# Reshaping an antibody interface with a rubrerythrin diiron-binding protein

Our target is a bacterial rubrerythrin diiron-binding domain-containing protein: MSHQRNEPLDWNTMSIEDVLLLAIEDEEQARDYYRHAAGLTGNAHTRATLLRLSEMEQGHADQLRAELQELQMQKELETGIAD

We start from this antibody Fv: VH: QVQLQQSDAELVKPGASVKISCKASGYSFTKRSMHWVKQKPEQGLEWIGYILIRFNLTKYNEKFKGKATLTADKSSSTAYMQLNSLTSEDSAVYFCKMSPFHYWGQGTTLTVSS VL: DIVMTQSQKFMSTSLGNRVSVTCKASQNVRSLLAWFQQKPGQSPKTLIYSASLRKSGVPDRFTGSGSGTDFTLTINNVQSEDLAEYFCQQEYSPPYTFGGGTKLEIK

Predicted structure:
């Protein structure tokens, strides 16, 4: 089978970290989409709104990164001595 | 497991064009971004651009606008970078890199010589 | 463009020591900073993403810290296999620029 399978992700084999990484990617792709659209419009009010939406998506990605950081720290504590 | 396999090294004449491929094997190619990076030993790493495959949306480093064109073929899970009007300054190793899991291709060496 | 500066081009250390590689951004990049390891003839390998998140399979002796403009990769208990060049890259604002690299030697 040579084609890319555009199937749903296999939730059974994905870690919570993988899920969070994919969610971060989704947020940052939306951020980039809005940045791109902002660069194409000639309307100043539309541009300002798109840039605010872009920053909102970055904010969502930042929150997800904080969750990843906490999970990684928790795993290191559960597996014993980090040092 | 995500793997990125790039096309073979190229030796080309100045003024020609080349199309470098990066075939992804793994899950969810269409929901990922593909980045391209140029490396010269004395000039380090330069980001060329990316393609958001889901949206077919490209963004380029200004230095590479008109030089590089990024495309993807969803049916073959392959990203492409075309480099035009080649000069000796384009001789480098070129990498593809997939987000979000930060996988790198093995690199494609391009040599532009007369 | 955001300029990424790695002020130390070369560093030398001994096995078992701690070494810190620094990276400074010309503008705030939040925590959107990655660290890569590259050995001669090889592709870069991602060690750290998002300033402090370790990629799966990377030893915990590699730690990333910092936010905003000042970032540090710390290698604790340096091993012989850590002989490599280390690069930072900001991923906040295109073009996603790289630092100039820091070559680590182990004596």
């Amino acid at each position: 089978m040579s084609h890319q399978r555009n199937e749903p992700l296999d939730w059974n084999t994905m870690s919570i970290e993988d899920v969070l990484l994919l969610a971060i990617e989704d947020e940052e792709q939306a951020r980039d989409y809005y940045r791109h659209a902002a660069g194409l419009t000639g309307n100043a009010h539309t541009r300002a709104t798109l840039l605010r939406l872009s920053e909102m998506e970055q904010g969502h990605a930042d929150q997800l990164r904080a969750e990843l950081q906490e999970l990684q720290m928790q795993k290191e504590l559960e597996t014993g001595i980090a040092d | 497991q995500v793997q990125l396999q790039q096309s073979d090294a190229e030796l080309v004449k100045p003024g020609a064009s080349v199309k470098i491929s990066c075939k992804a094997s793994g899950y969810s190619f269409t929901k990922r971004s593909m980045h391209w990076v140029k490396q010269k030993p004395e000039q380090g790493l330069e980001w060329i651009g990316y393609i958001l495959i889901r949206f077919n949306l490209t963004k380029y480093n200004e230095k590479f606008k008109g030089k590089a064109t990024l495309t993807a073929d969803k049916s073959s899970s392959t990203a492409y970078m075309q480099l035009n009007s080649l000069t000796s300054e384009d001789s480098a190793v070129y990498f593809c890199k997939m987000s979000p899991f930060h996988y790198w291709g093995q690199g494609t060496t391009l040599t532009v010589s007369s | 463009d955001i300029v990424m500066t790695q002020s130390q081009k070369f560093m030398s250390t001994s096995l078992g020591n701690r070494v810190s590689v620094t990276c400074k951004a010309s503008q705030n990049v939040r925590s959107l900073l990655a660290w890569f390891q590259q050995k001669p003839g090889q592709s870069p390998k991602t060690l750290i993403y998002s300033a402090s998140l370790r990629k799966s399979g990377v030893p915990d002796r590699f730690t990333g810290s910092g936010s905003g403009t000042d970032f540090t990769l710390t290698i604790n208990n340096v091993q012989s296999e850590d002989l490599a060049e280390y690069f930072c890259q900001q991923e906040y604002s295109p073009p996603y620029t790289f630092g100039g690299g820091t070559k680590l030697e182990i004596k």

The site is mostly helical. The heavy chain (HC) covers target residues from Asp18 to His36 and reaches a loop near the N-terminus. The light chain (LC) mainly faces a polar stretch from Glu55 to Glu76. Antibody residues carry an HC or LC label, unlabelled residues belong to the target, and numbering is sequential along each chain.

Nothing here comes from measurement; every structure and effect is predicted. We compare each variant with its parent, the best design so far.

## HC F101L

We begin in CDR-H3, where HC F101L is predicted to impair binding. The phenylalanine rests against Asp18, Leu21 and Leu22, whereas the leucine variant cannot be placed reliably. This largely hydrophobic patch may need the breadth of a ring.

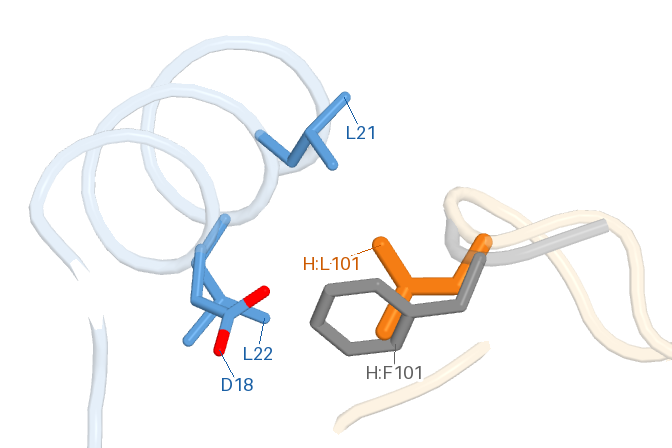
HC F101L overlaid on the parent's pose, with the old side chain gray, the new one orange, and target Asp18, Leu21 and Leu22 blue. In every panel, a dashed line is a polar contact in that particular model; the description keeps to bonds found in a majority of the models.

## HC L57T

HC L57T, in CDR-H2, leaves predicted binding about the same. Leucine lies against Tyr33 and His36, while threonine only grazes Tyr33. A new hydrogen bond from LC Tyr96 to Asp32 may offset that loss. We keep the parent.

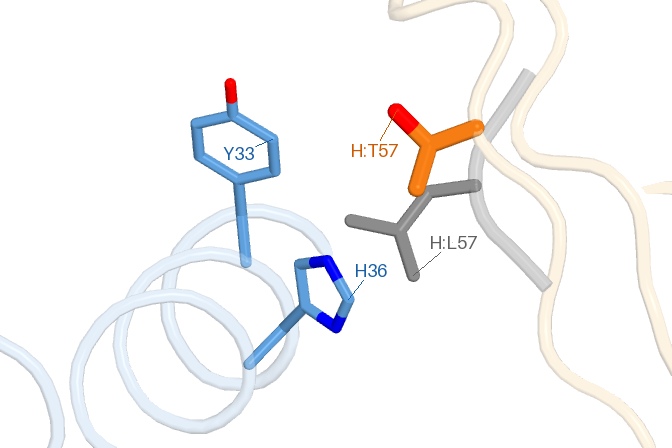
HC L57T beside target Tyr33 and His36.

## HC F55L

In the same loop, HC F55L is predicted to destabilize the complex. The ring packs against Gln29 and Tyr33, and without it no dependable pose emerges. Leucine plausibly cannot reproduce that flat aromatic contact.

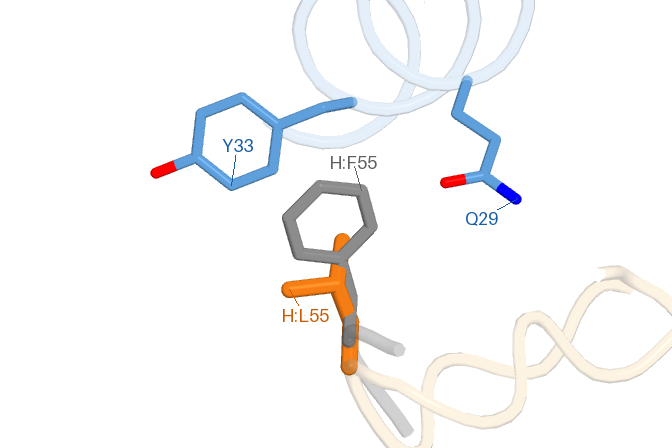
HC F55L with target Gln29 and Tyr33.

## LC L53I

Over in CDR-L2, LC L53I is predicted to impair binding. Leucine fits against Leu68, Gln69 and Gln72. Isoleucine branches closer to the backbone, but the variant's placement is too uncertain to tell us whether that is the cause.

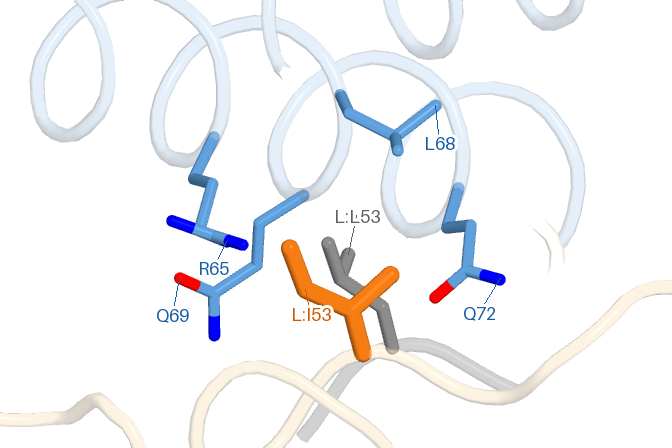
LC L53I near target Arg65, Leu68, Gln69 and Gln72.

## LC S52T

Next door, LC S52T makes little difference to predicted binding. Serine's hydrogen bond to Gln69 gives way to faint contact with Gln69 and Gln72, so that bond appears dispensable. The parent stays.

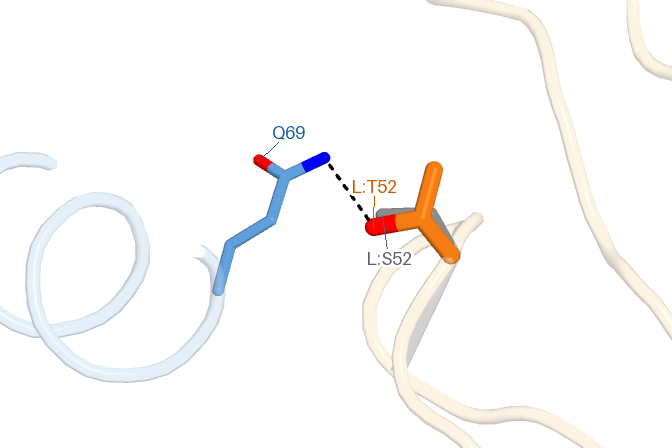
LC S52T beside target Gln69.

## LC Y96I

With LC Y96I in CDR-L3, predicted stability is essentially unchanged. Tyrosine only brushes Arg31, Asp32 and Arg35, and isoleucine makes no lasting contact. Elsewhere, HC Arg32 gains a salt bridge to Asp26, while HC Tyr50 loses its packing against Asp32 and LC Tyr92 its backbone hydrogen bond to Arg35. We keep tyrosine.

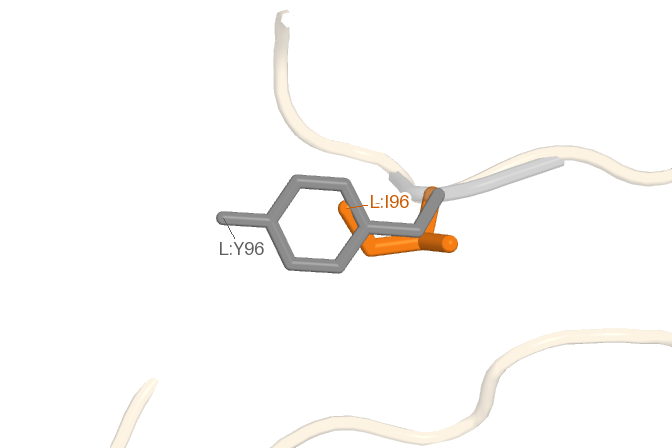
LC Y96I, with the parent overlaid on the new pose and no target residue near enough to draw.

## LC R54S

LC R54S, in CDR-L2, is predicted to be roughly neutral. A salt bridge to Glu76 and a backbone hydrogen bond to Gln72 disappear, and the pose shifts. LC Arg30 lets go of Gln58 and Asp62, but HC Arg32 pairs with Glu25 and Asp26, and HC Phe101 reaches Leu9. These changes may cancel, and the parent stands.

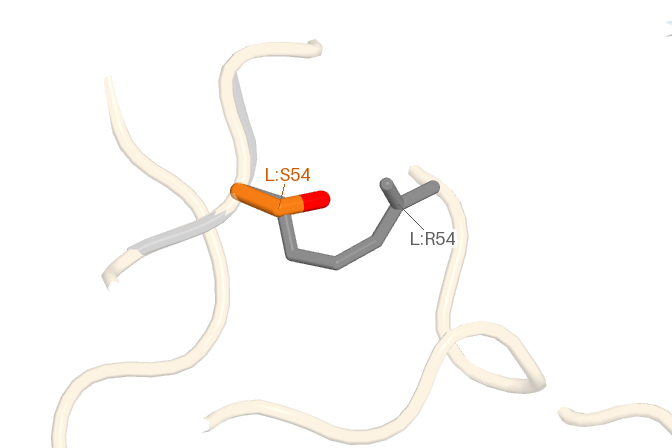
LC R54S, with the parent superimposed on the new pose and no target residue within drawing range.

## LC L32N

In CDR-L1, LC L32N is predicted to improve binding greatly. Leucine simply leans on Arg65, whereas asparagine hydrogen-bonds to Glu28, Gln58 and Arg65. LC Tyr96 also gains a hydrogen bond to Asp32. An amide both donates and accepts hydrogen bonds, which probably suits this meeting point of acidic, neutral and basic side chains. This variant becomes the parent.

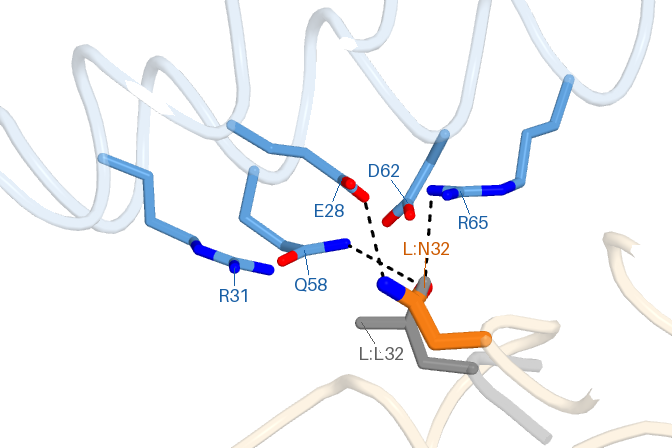
LC L32N among target Glu28, Arg31, Gln58, Asp62 and Arg65.

## HC T30S

HC T30S, in CDR-H1, is predicted to stabilize the complex. Threonine has no steady partner, but serine makes backbone and side-chain hydrogen bonds with Asn6. Nearby, HC Tyr27 settles against Glu7 and HC Ser28 against Leu9. Removing threonine's methyl branch may let the two loops approach each other. We carry this replacement forward.

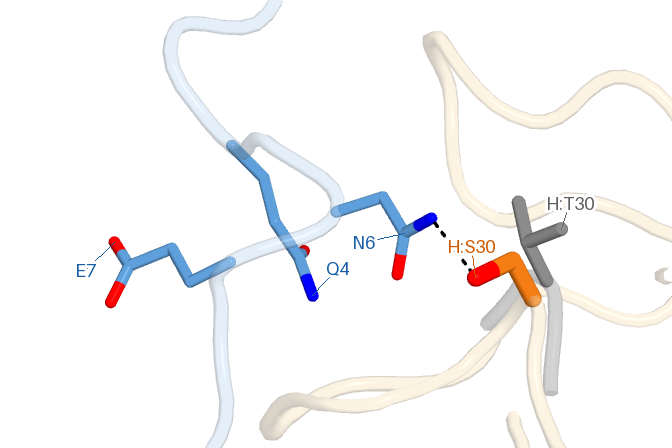
HC T30S with target Gln4, Asn6 and Glu7.

## HC S33K/LC S50L

Together, HC S33K/LC S50L are predicted to impair binding. In CDR-H1, serine's hydrogen bonds to Glu25 vanish, and lysine only skims Glu25, Gln29 and Asp32, despite its positive charge. In CDR-L2, leucine packs against Arg65 and Leu68 but gives up the hydrogen bond to Arg65. Contacts with the target's N-terminal loop also slip, although HC Arg32 gains salt bridges. We cannot separate the two replacements' effects, and we keep neither.

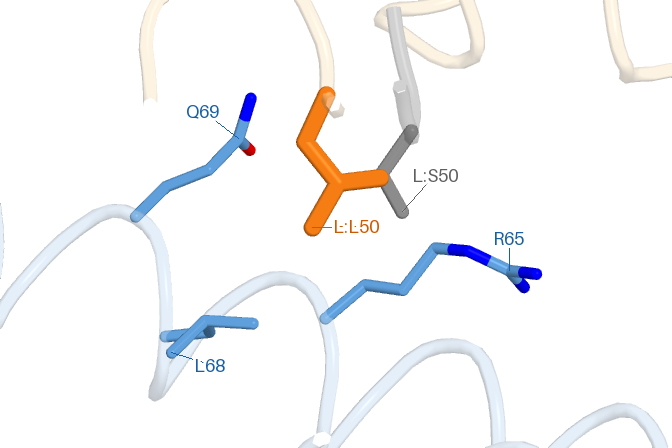
LC S50L beside target Arg65, Leu68 and Gln69.

## LC L53I

On the current parent, LC L53I has little predicted effect. Isoleucine holds Leu68 and Gln69 but loses Gln72, and HC Tyr27 leaves Glu7. The earlier penalty therefore seems to depend on the surrounding interface. Leucine stays.

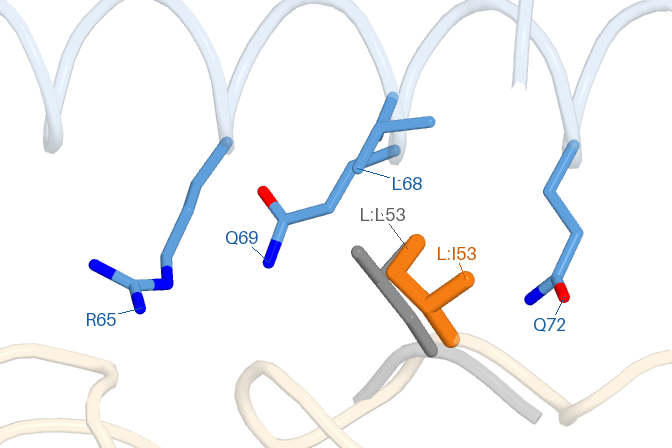
LC L53I with target Arg65, Leu68, Gln69 and Gln72.

## LC N32L

The reversal LC N32L is predicted to destabilize the complex. Hydrogen bonds to Glu28, Gln58 and Arg65 give way to packing against Arg65 alone, and CDR-H1 loses contacts with Asn6, Glu7 and Leu9. This supports our reading that the position suits a polar side chain, and we retain asparagine.

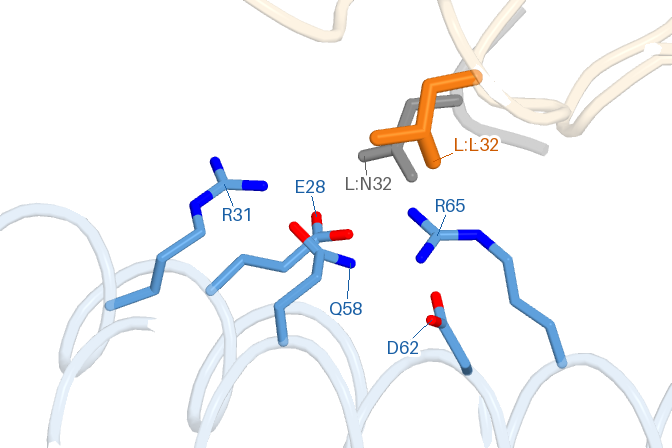
LC N32L among target Glu28, Arg31, Gln58, Asp62 and Arg65.

## LC S50I

LC S50I is predicted to impair binding. Isoleucine packs against Arg65 and Gln69 and adds a backbone hydrogen bond to Gln69, but serine's bond to Arg65 goes, as do CDR-H1 backbone bonds to Asn6 and Glu7. A small hydroxyl seems to suit this spot better than hydrophobic bulk, which also fits the earlier variant containing LC S50L.

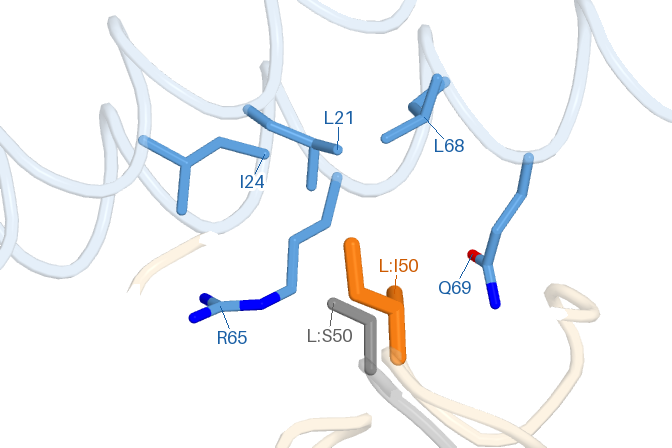
LC S50I near target Leu21, Ile24, Arg65, Leu68 and Gln69.

## HC S99P/LC P94T

HC S99P/LC P94T, in CDR-H3 and CDR-L3, is predicted to improve binding. Direct contacts hardly explain this: HC position 99 only grazes Glu25 before and after, and LC position 94 trades a faint touch on Arg35 for one on Asp32.

Elsewhere, HC Arg32 now packs against Leu22 and Glu25 and forms a salt bridge with Glu25, while CDR-H1 contacts with Glu7 are lost. Proline restricts the backbone, so altered loop shapes may be responsible, though neither replacement can take the credit alone. Both enter the parent.

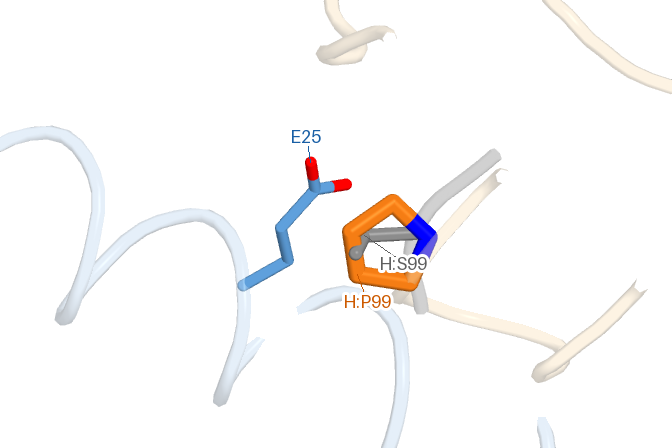
HC S99P beside target Glu25.

## HC S30Q

Predicted binding holds steady with HC S30Q. Serine's backbone hydrogen bond to Asn6 disappears, and glutamine finds no lasting partner. Perhaps the earlier gain owed more to removing threonine than to that bond, or perhaps this parent relies less on it. We keep serine.

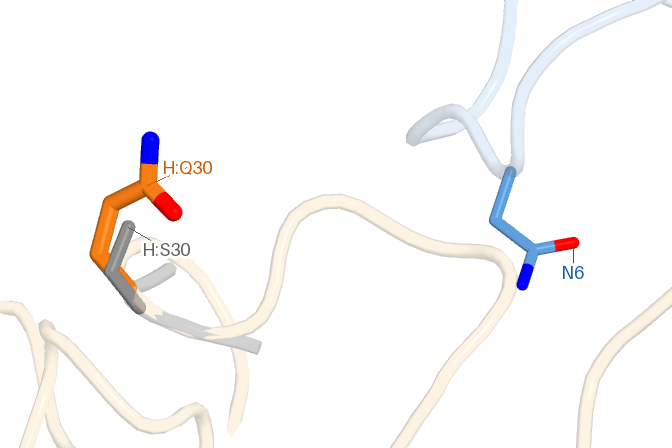
HC S30Q near target Asn6.

## LC Y49R

The framework replacement LC Y49R is predicted neither to stabilize nor to destabilize the complex appreciably. Both side chains rest against Leu21, with arginine's aliphatic stem presumably standing in for the ring. HC Arg32 loses its packing against Glu25, and the parent stays.

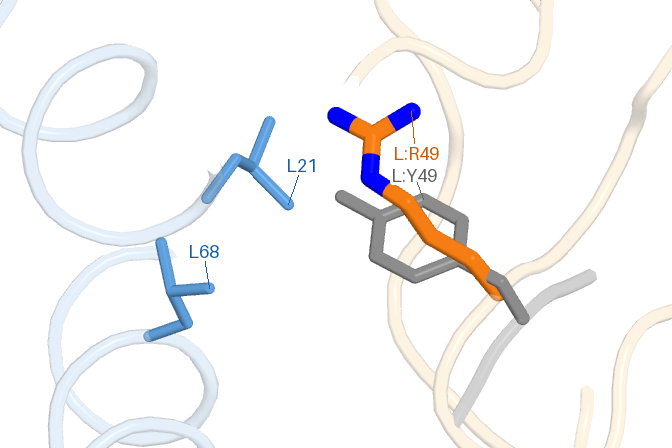
LC Y49R with target Leu21 and Leu68.

## LC S52N

LC S52N leaves predicted stability much as it is. Asparagine preserves the hydrogen bond to Gln69 and adds a backbone bond to Gln72. As with threonine, changing the bonding here seems to matter little, so serine remains.

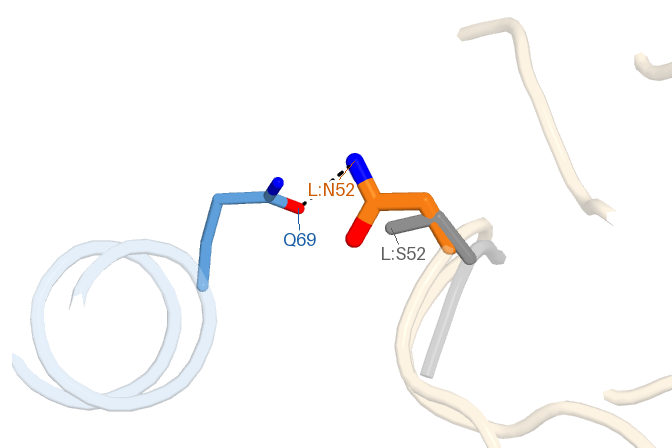
LC S52N beside target Gln69.

## LC L53I

Tried on this parent, LC L53I is predicted to bind about equally well. Isoleucine covers Leu68, Gln69 and Gln72 just as leucine does, which may explain the tie. We keep leucine.

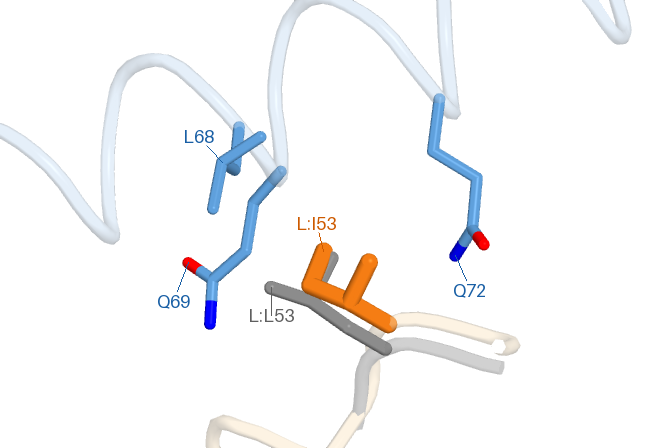
LC L53I alongside target Arg65, Leu68, Gln69 and Gln72.

## The resulting design

The best design combines HC T30S/S99P with LC L32N/P94T, a set predicted to improve binding greatly over the start, with a confidently modelled interface.

Here is its sequence: VH: QVQLQQSDAELVKPGASVKISCKASGYSFSKRSMHWVKQKPEQGLEWIGYILIRFNLTKYNEKFKGKATLTADKSSSTAYMQLNSLTSEDSAVYFCKMPPFHYWGQGTTLTVSS VL: DIVMTQSQKFMSTSLGNRVSVTCKASQNVRSNLAWFQQKPGQSPKTLIYSASLRKSGVPDRFTGSGSGTDFTLTINNVQSEDLAEYFCQQEYSTPYTFGGGTKLEIK

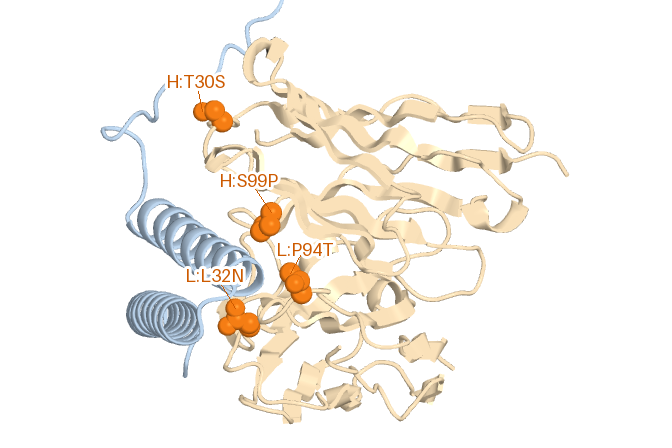
The whole final complex, with the target pale blue, the binder pale orange and the side chains changed from the start as orange spheres.

## What this target wants from a binder

The predictions most clearly favor a polar amide at LC position 32, linking Glu28, Gln58 and Arg65, with a small hydroxyl at LC position 50 also bonding to Arg65. They favor aromatic rings at HC position 101, over Leu21 and Leu22, and at HC position 55, against Gln29 and Tyr33.

In the favored model, HC Arg32 and HC Ser33 engage the acidic patch around Glu25. Serine is preferred to threonine at HC position 30, and HC Pro99 and LC Thr94 are supported only as a pair. HC position 57 and LC positions 49, 52, 54 and 96 tolerate the replacements tried, while leucine is the safer choice at LC position 53.

The predictions argue against trading either interface phenylalanine, HC Phe55 or HC Phe101, for leucine, and against putting hydrophobic bulk where the light chain hydrogen-bonds to Arg65.